# Shaping a minibinder against a bacterial HIT domain protein

This site on a bacterial HIT domain-containing protein mixes hydrophobic side chains, exposed loop backbone and charges of both signs. A binder must cover the greasy surface without stranding polar groups away from water. All structures and binding changes described here are computational predictions, not observations.

Target sequence: MELLYAPWRIRYILAPKPPAGDGSLFTRIAQSNDDEANLVVARDKTCFALLNRYPYNGGHLMVVPYRQVAELGDLTVEELTDLMRLTQRCVAALKRLMNPDGFNIGLNQGRAAGAGIEEHLHLHIVPRWVGDTNFMPVLADTKVLPEALTETAARLREVLQTLPA

Starting three-helix binder, the first lead: GVPLPPFLYIVAEKMAEYKKKEGLSDEEYAKMVKDLVNKLKKNVEENEEDPKLIKLQLAQAEAFRQLMLQKAEELDNQ

The predicted pose of the binder on its target:
Amino acid sequence: MELLYAPWRIRYILAPKPPAGDGSLFTRIAQSNDDEANLVVARDKTCFALLNRYPYNGGHLMVVPYRQVAELGDLTVEELTDLMRLTQRCVAALKRLMNPDGFNIGLNQGRAAGAGIEEHLHLHIVPRWVGDTNFMPVLADTKVLPEALTETAARLREVLQTLPA
Amino acid sequence: GVPLPPFLYIVAEKMAEYKKKEGLSDEEYAKMVKDLVNKLKKNVEENEEDPKLIKLQLAQAEAFRQLMLQKAEELDNQ
Repeated sequence: MELLYAPWRIRYILAPKPPAGDGSLFTRIAQSNDDEANLVVARDKTCFALLNRYPYNGGHLMVVPYRQVAELGDLTVEELTDLMRLTQRCVAALKRLMNPDGFNIGLNQGRAAGAGIEEHLHLHIVPRWVGDTNFMPVLADTKVLPEALTETAARLREVLQTLPA
Repeated sequence: GVPLPPFLYIVAEKMAEYKKKEGLSDEEYAKMVKDLVNKLKKNVEENEEDPKLIKLQLAQAEAFRQLMLQKAEELDNQ
């Protein structure tokens, strides 16, 4: 079967090695010195935001506390406040850059709810357009997806720098 | 024109850059684009149930095809 991708080539071009270290993938990304490779678009006092490498669509952001906690109730008031304020900024940036028709905003707590990294809470921000659901599974295998995601992250990073903290 | 999510414009730009970087002929690129768009249309037809959304998404796939060709042509003319 011929697809519009070269799977091994996409993996070699697209997939920077995960950062080394202890803790969850998010902890290792947060501690790494390579925000461009890891698609980090903003860093705040207690949390950061990054573009999902395996997105529901091209603007799928996650907002993640630096501290590795698995449950919403374990966040401090400061952490919860910072998480939601960065979420507000991310929504504003996505509106400015991409003019979506709407958003899905939420988190999955625990494996049964579909959390991919259940040990480290992360809040999803998924911009939506009418008719958007059937393109991304095909685009996920294109040769240019990683470069498109890197460019998207760069543009979001620029927009976020113009928005109040 | 049919509205396209802005991410598709970014993908089209990167497709055009890929054509140039890899040295693809116009014929090779057109086939790559055609194959991608046919897969998009097939996925829409297989997975979308609402006739209005099917019509919209097929039009978006065709608009995306034209966009990828246009971006490559524009890049070639720089």

Residues numbered above 78 belong to the target; the rest are the binder's unless marked otherwise.

## Variant 1

Leucine 36 to valine shortens a helix 2 residue touching target Leu139 and Thr142, while leucine 56 to tyrosine enlarges a helix 3 residue resting on Val130. Engineered into the starting design, the mutations loosen predicted binding. Val36 only grazes Val138 and Tyr56 finds no stable partner, suggesting that the leucines fit better.

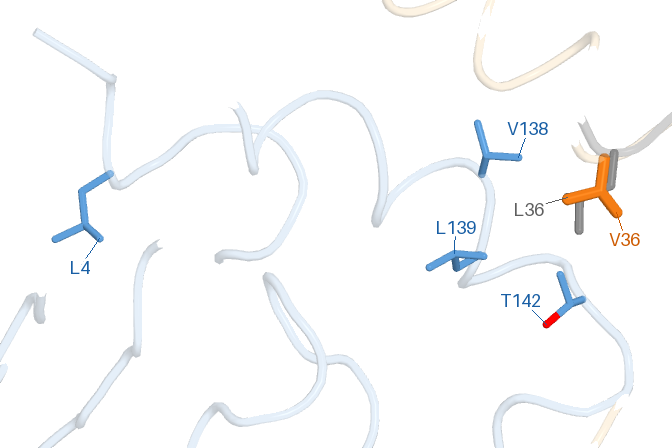
Leucine 36 to valine, with the old side chain gray, the new one orange, and target residues including Val138, Leu139 and Thr142 blue. In every panel, a dashed line is a polar contact in that particular model; the text goes by what most predictions agree on, which may be fewer bonds.

## Variant 2

Proline 6 to glycine removes a helix 1 ring lying against target Met98 and Trp129. Asparagine 43 to histidine replaces a helix 2 residue that hydrogen-bonds to the Asn134 backbone and touches Vali138's branched side chain. The variant wins on predicted affinity and becomes the current lead.

His43 lies against Asn134, Pro137 and Val138. Gly6 makes little contact, but neighboring Phe7 now reaches Met98. The broader histidine ring, extra room around Phe7, or both may help.

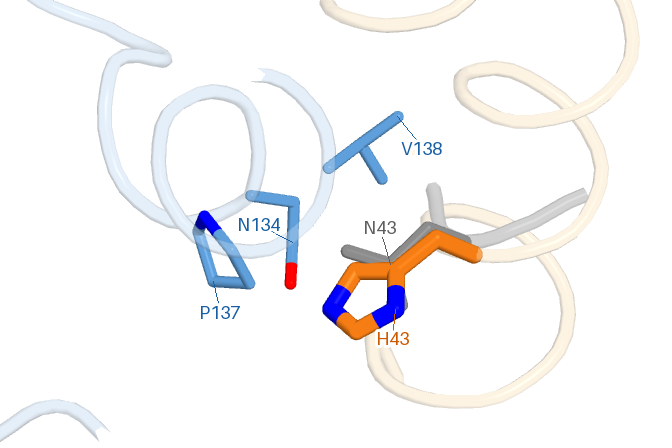
Asparagine 43 to histidine beside target Asn134, Pro137 and Val138.

## Variant 3

Leucine 4 to valine alters a loop residue grazing target Trp129. Glutamine 60 to isoleucine replaces a helix 3 residue that hydrogen-bonds to the Val130 backbone and touches Phe135. With both introduced, computed affinity holds about steady, and the lead is unchanged. Val4 makes no stable contact, while Ile60 meets Gly131 and Phe135. A new hydrogen bond from Gln57 to Thr133 may offset the lost one.

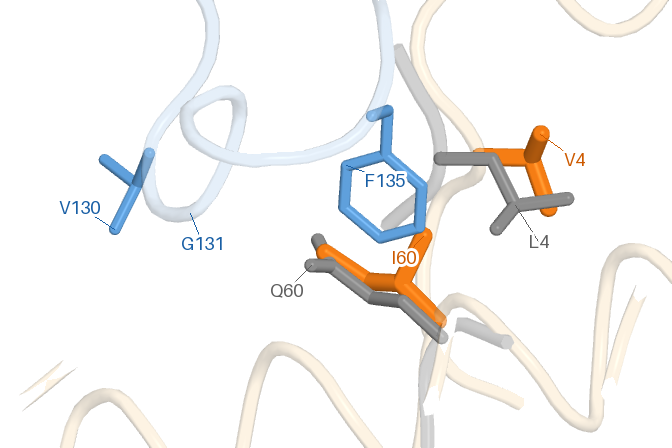
Glutamine 60 to isoleucine and leucine 4 to valine, with target Val130, Gly131 and Phe135.

## Variant 4

Phenylalanine 7 to leucine removes a ring nestled among target Gly58, Met98, Met136, Leu145, Ala148 and Leu149. Leucine 56 to isoleucine and alanine 61 to leucine alter helix 3 residues that touch Val130 and graze Phe135, respectively. The binder is predicted to hold the target less firmly. Leu61 gains contact with Phe135, but Ile56 loosens and Leu7 keeps only target Gly58, probably leaving the pocket underfilled.

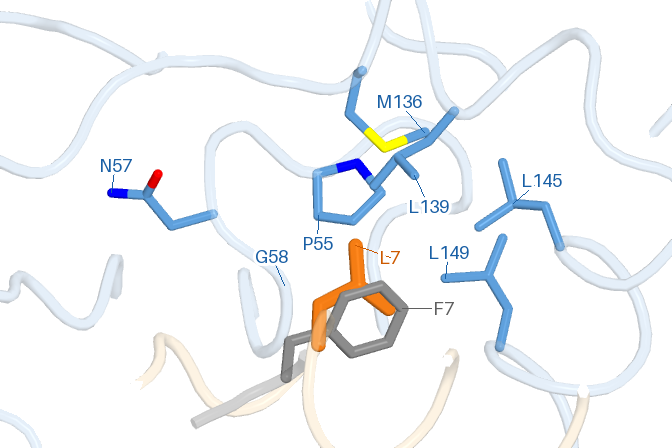
Phenylalanine 7 to leucine among target Gly58, Met136, Leu145 and Leu149.

## Variant 5

Phenylalanine 7 to glutamine changes the same pocket residue. Glutamine 57 to methionine and glutamine 60 to glutamate replace hydrogen-bond partners of target Asn134 and Val130. The model says these mutations greatly weaken the interface. Gln7 touches only target Gly58, and both hydrogen bonds disappear, although Met57 and Glu60 contact Phe135. Lost hydrophobic burial and lost polar pairing plausibly add up.

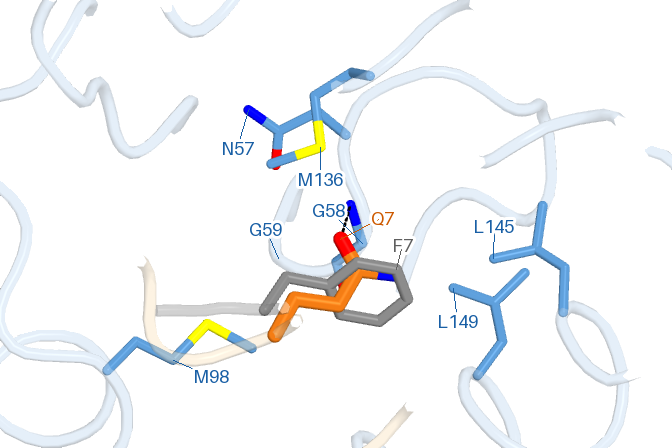
Phenylalanine 7 to glutamine among target Gly58, Met98, Met136 and Leu149.

## Variant 6

Glycine 6 to proline restores the original residue where glycine skims target Met98 and Trp129. Leucine 40 to isoleucine alters a helix 2 contact with Phe135 and Val138, and glutamate 49 to serine changes a loop residue without a target partner. Predicted binding is impaired. Ile40 keeps the same partners and Pro6 regains its own, but Phe7 loses Met98. This mirrors variant 2 and hints that glycine is preferable, although neither comparison isolates it.

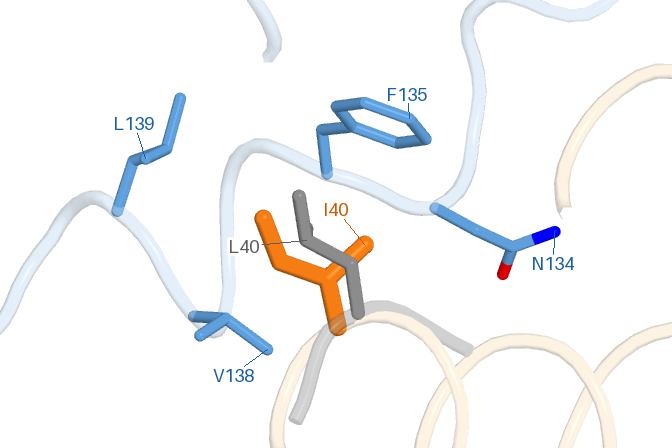
Leucine 40 to isoleucine beside target Phe135 and Val138.

## Variant 7

Proline 5 to isoleucine changes a loop contact with target Trp129 and Asp132, and leucine 8 to isoleucine changes a helix 1 contact with Phe135. Leucine 53 to phenylalanine enlarges an unengaged helix 3 residue. Built into the current lead, the mutations loosen modelled binding. Phe53 reaches Gly131, but Ile5 loses Asp132, Ile8 only brushes Phe135, and Gln60 leaves that ring. Poorer coverage of Phe135 may contribute.

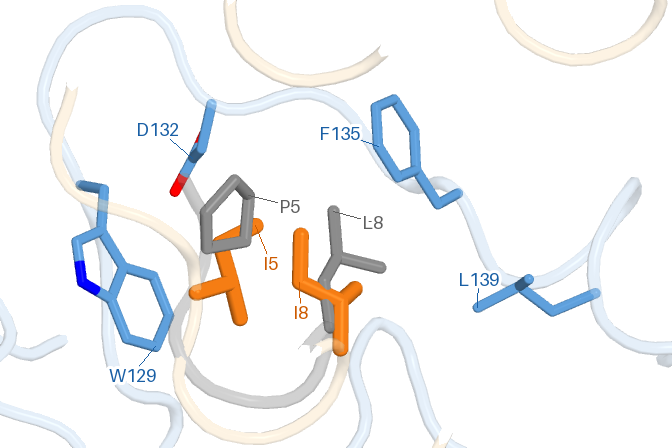
Proline 5 to isoleucine and leucine 8 to isoleucine, with target Trp129, Asp132 and Phe135.

## Variant 8

Phenylalanine 7 to proline replaces the pocket ring, and leucine 40 to alanine trims the contact with target Phe135 and Val138. The variant roughly ties with the current lead on predicted affinity and is not retained. Pro7 settles against target Gly58, Met98, Trp129 and Met136, while Ala40 keeps Phe135. This alternative packing, with new contacts from Leu36, Val44 and Ala61, may compensate for the smaller side chains.

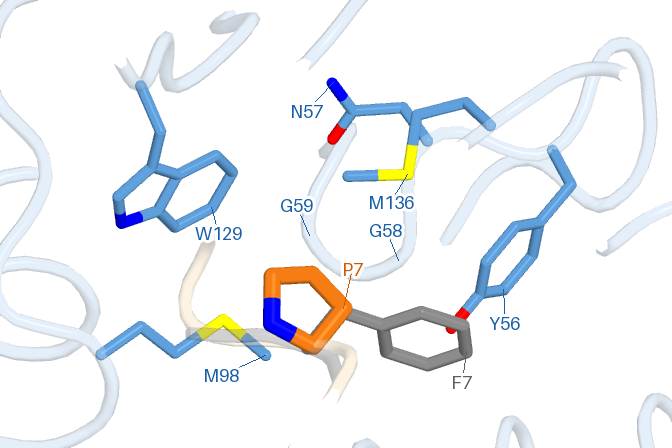
Phenylalanine 7 to proline among target Gly58, Met98, Trp129 and Met136.

## Variant 9

Glutamate 13 to arginine and lysine 14 to glutamine replace helix 1 residues salt-bridged to target Arg155 and Glu151, respectively. Alanine 61 to leucine, near Phe135, accompanies them. With these introduced, computed affinity falls. Arg13 pairs with Glu151 but sits close to Arg155, Gln14 hydrogen-bonds to Glu151, and Leu61 meets Phe135. Poorer charge matching is a likely cost, alongside lost contacts with Leu139.

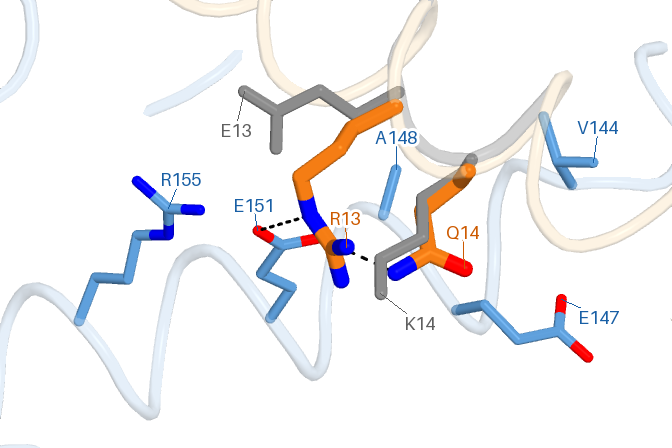
Lysine 14 to glutamine and glutamate 13 to arginine, facing target Glu147, Glu151 and Arg155.

## Variant 10

Isoleucine 10 to leucine reshapes a helix 1 contact with target Ala148, Glu151, Thr152 and Arg155. Tyrosine 18 to asparagine removes a ring lying on Lys143 and Val144. The binder is expected to hold the target about as firmly, so the lead stays. Leu10 keeps Thr152 and Arg155, Asn18 hydrogen-bonds to Glu147, and Phe7 shifts toward target Asn57 and Trp129. The gains apparently balance the losses.

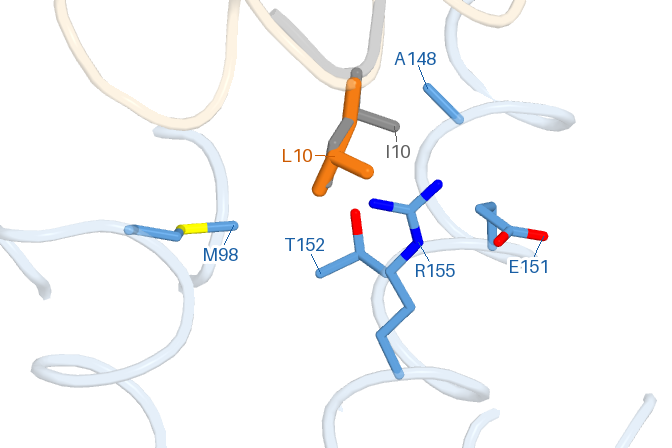
Isoleucine 10 to leucine beside target Ala148, Glu151, Thr152 and Arg155.

## Variant 11

Glutamate 13 to tryptophan replaces the partner of target Arg155, glutamine 60 to phenylalanine replaces that of the Val130 backbone, and alanine 61 to leucine adds bulk near Phe135. The model indicates a much weaker interface. Trp13 only brushes Arg155, while Phe60 touches Gly131 and Leu61 touches Phe135. These contacts seem a poor exchange for a salt bridge and a hydrogen bond.

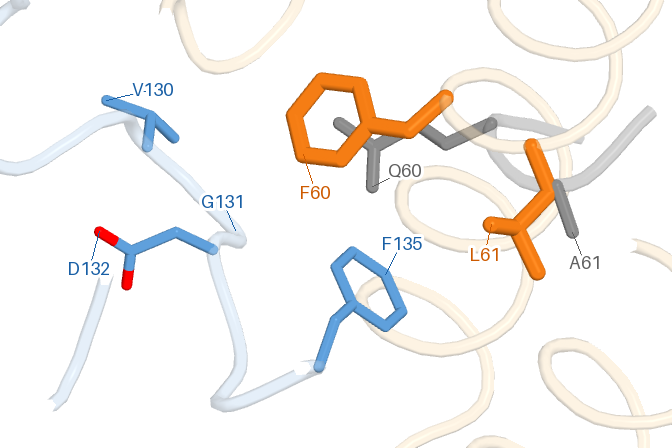
Glutamine 60 to phenylalanine and alanine 61 to leucine, with target Val130, Gly131 and Phe135.

## Variant 12

Glutamate 13 to arginine and lysine 21 to proline replace the salt-bridge partners of target Arg155 and Glu147. Leucine 40 to phenylalanine enlarges the residue on Phe135 and Val138. Predicted binding is severely impaired. The binder cannot be placed reliably, so contacts offer no explanation. Charge repulsion, a proline disturbing helix 1 and crowding at position 40 are all possible.

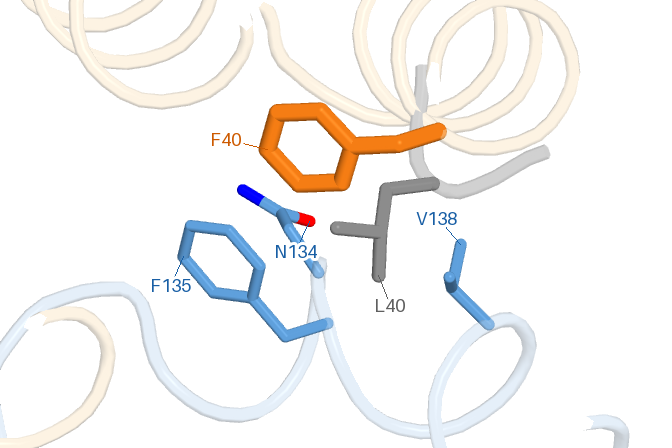
Leucine 40 to phenylalanine, with target Asn134, Phe135 and Val138.

## Variant 13

Phenylalanine 7 to arginine, isoleucine 10 to threonine and lysine 14 to methionine alter the helix 1 face that covers the target helix around Ala148. In the current lead, these mutations sharply loosen predicted binding. No trustworthy bound arrangement emerges, though putting charge into a hydrophobic pocket while removing a salt bridge is plausibly costly.

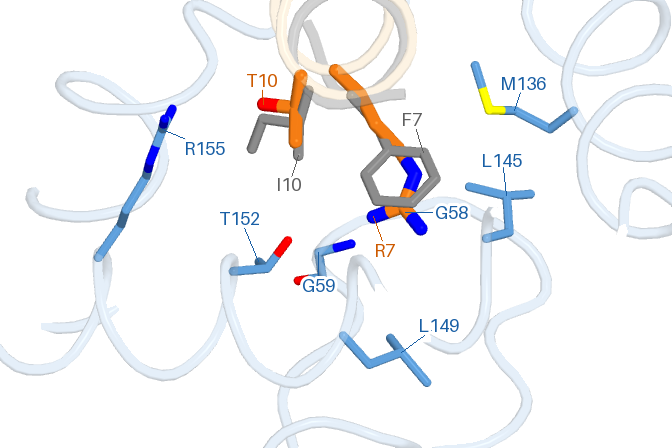
Phenylalanine 7 to arginine and isoleucine 10 to threonine, with target Met136, Leu149, Thr152 and Arg155.

## Variant 14

Isoleucine 10 to lysine adds charge beside target Ala148 and Thr152, glutamate 13 to aspartate shortens the partner of Arg155, and leucine 56 to glutamine makes the Val130 contact polar. The variant loses heavily on predicted affinity. Lys10 pairs with Glu151 but gives up the other isoleucine contacts, Asp13 disengages, and Gln56 only skims Val130. Reach and packing appear to matter as well as charge.

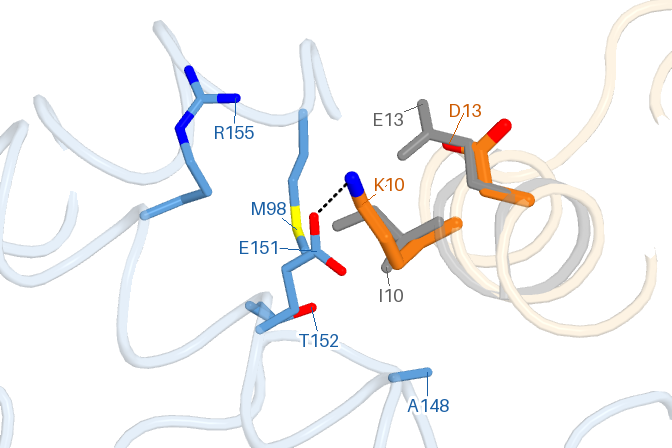
Isoleucine 10 to lysine and glutamate 13 to aspartate, facing target Glu151, Thr152 and Arg155.

## Variant 15

Proline 3 to arginine changes an unengaged loop residue, and proline 5 to asparagine changes one touching target Trp129 and Asp132. Leucine 40 to methionine alters the contact with Phe135 and Val138. The binder is predicted to hold the target more firmly and becomes the current lead.

Arg3 forms a salt bridge with Asp101 and hydrogen-bonds to the Asn99 backbone. Asn5 keeps Trp129, Met40 keeps both partners, and His43 and Val44 gain Phe135. The added polar anchor is a plausible cause, but helix 2 repacking may also contribute.

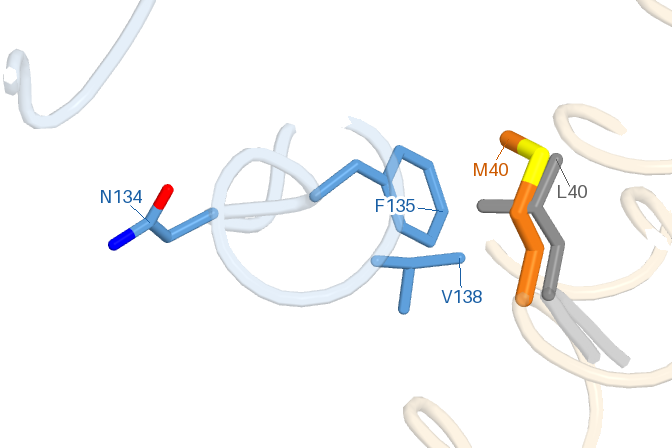
Leucine 40 to methionine beside target Asn134, Phe135 and Val138.

## Variant 16

Phenylalanine 7 to isoleucine changes the pocket residue, and leucine 36 to arginine changes a contact with target Thr142. Histidine 43 to glutamate replaces the partner of Asn134, Phe135 and Val138. According to the model, the interface weakens greatly. Ile7 keeps only target Gly58 and Leu149, and Glu43 detaches. A hydrogen bond from Arg36 to the Val138 backbone seems insufficient compensation.

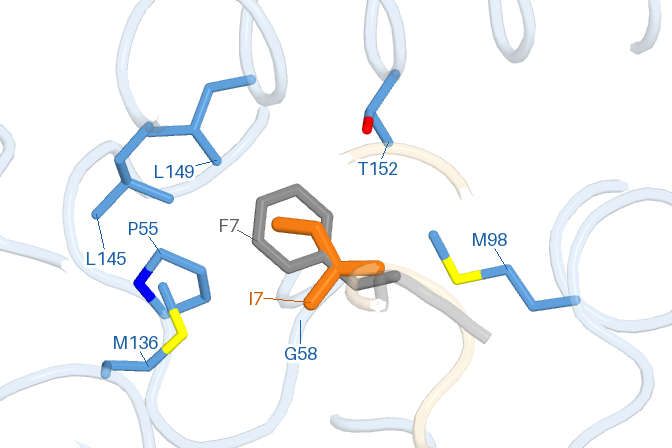
Phenylalanine 7 to isoleucine among target Gly58, Met136, Leu145 and Leu149.

## The resulting design and the target's preferences

Variant 15 is the best design overall, with predicted binding far better than at the start. It carries Gly6 and His43 from variant 2, plus Arg3, Asn5 and Met40.

Final sequence: GVRLNGFLYIVAEKMAEYKKKEGLSDEEYAKMVKDLVNKMKKHVEENEEDPKLIKLQLAQAEAFRQLMLQKAEELDNQ

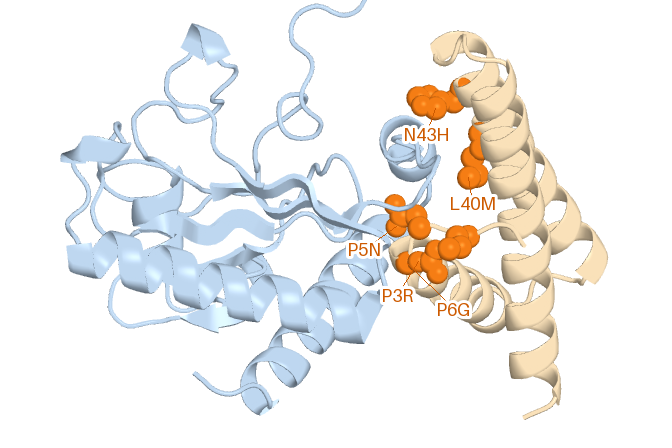
The final complex, with the target pale blue, the binder pale orange and side chains that differ from the start as orange spheres.

Because every variant combines mutations, preferences at single positions are inferences. On helix 1, the predictions favor phenylalanine at 7, against target Met136, Leu145 and Leu149, and an aliphatic residue at 10. Proline at 7 is tolerated in one repacked variant. Beside this hydrophobic core, they favor Glu13 opposite Arg155 and Lys14 opposite Glu151.

On helix 2, they favor leucine at 36, with methionine at 40 and histidine at 43 covering target Phe135 and Val138. Near the amino terminus, glycine at 6 and an arginine at 3 reaching Asp101 accompany the gains. Helix 3 retains Leu56 and uses Gln57 and Gln60 to hydrogen-bond to the target's loop backbone.

The predictions disfavor polar or branched aliphatic residues at 7, polar residues at 10, and shortening, neutralizing or reversing the charged side chain at 13. No variant that adds hydrophobic bulk to helix 3 improves predicted binding.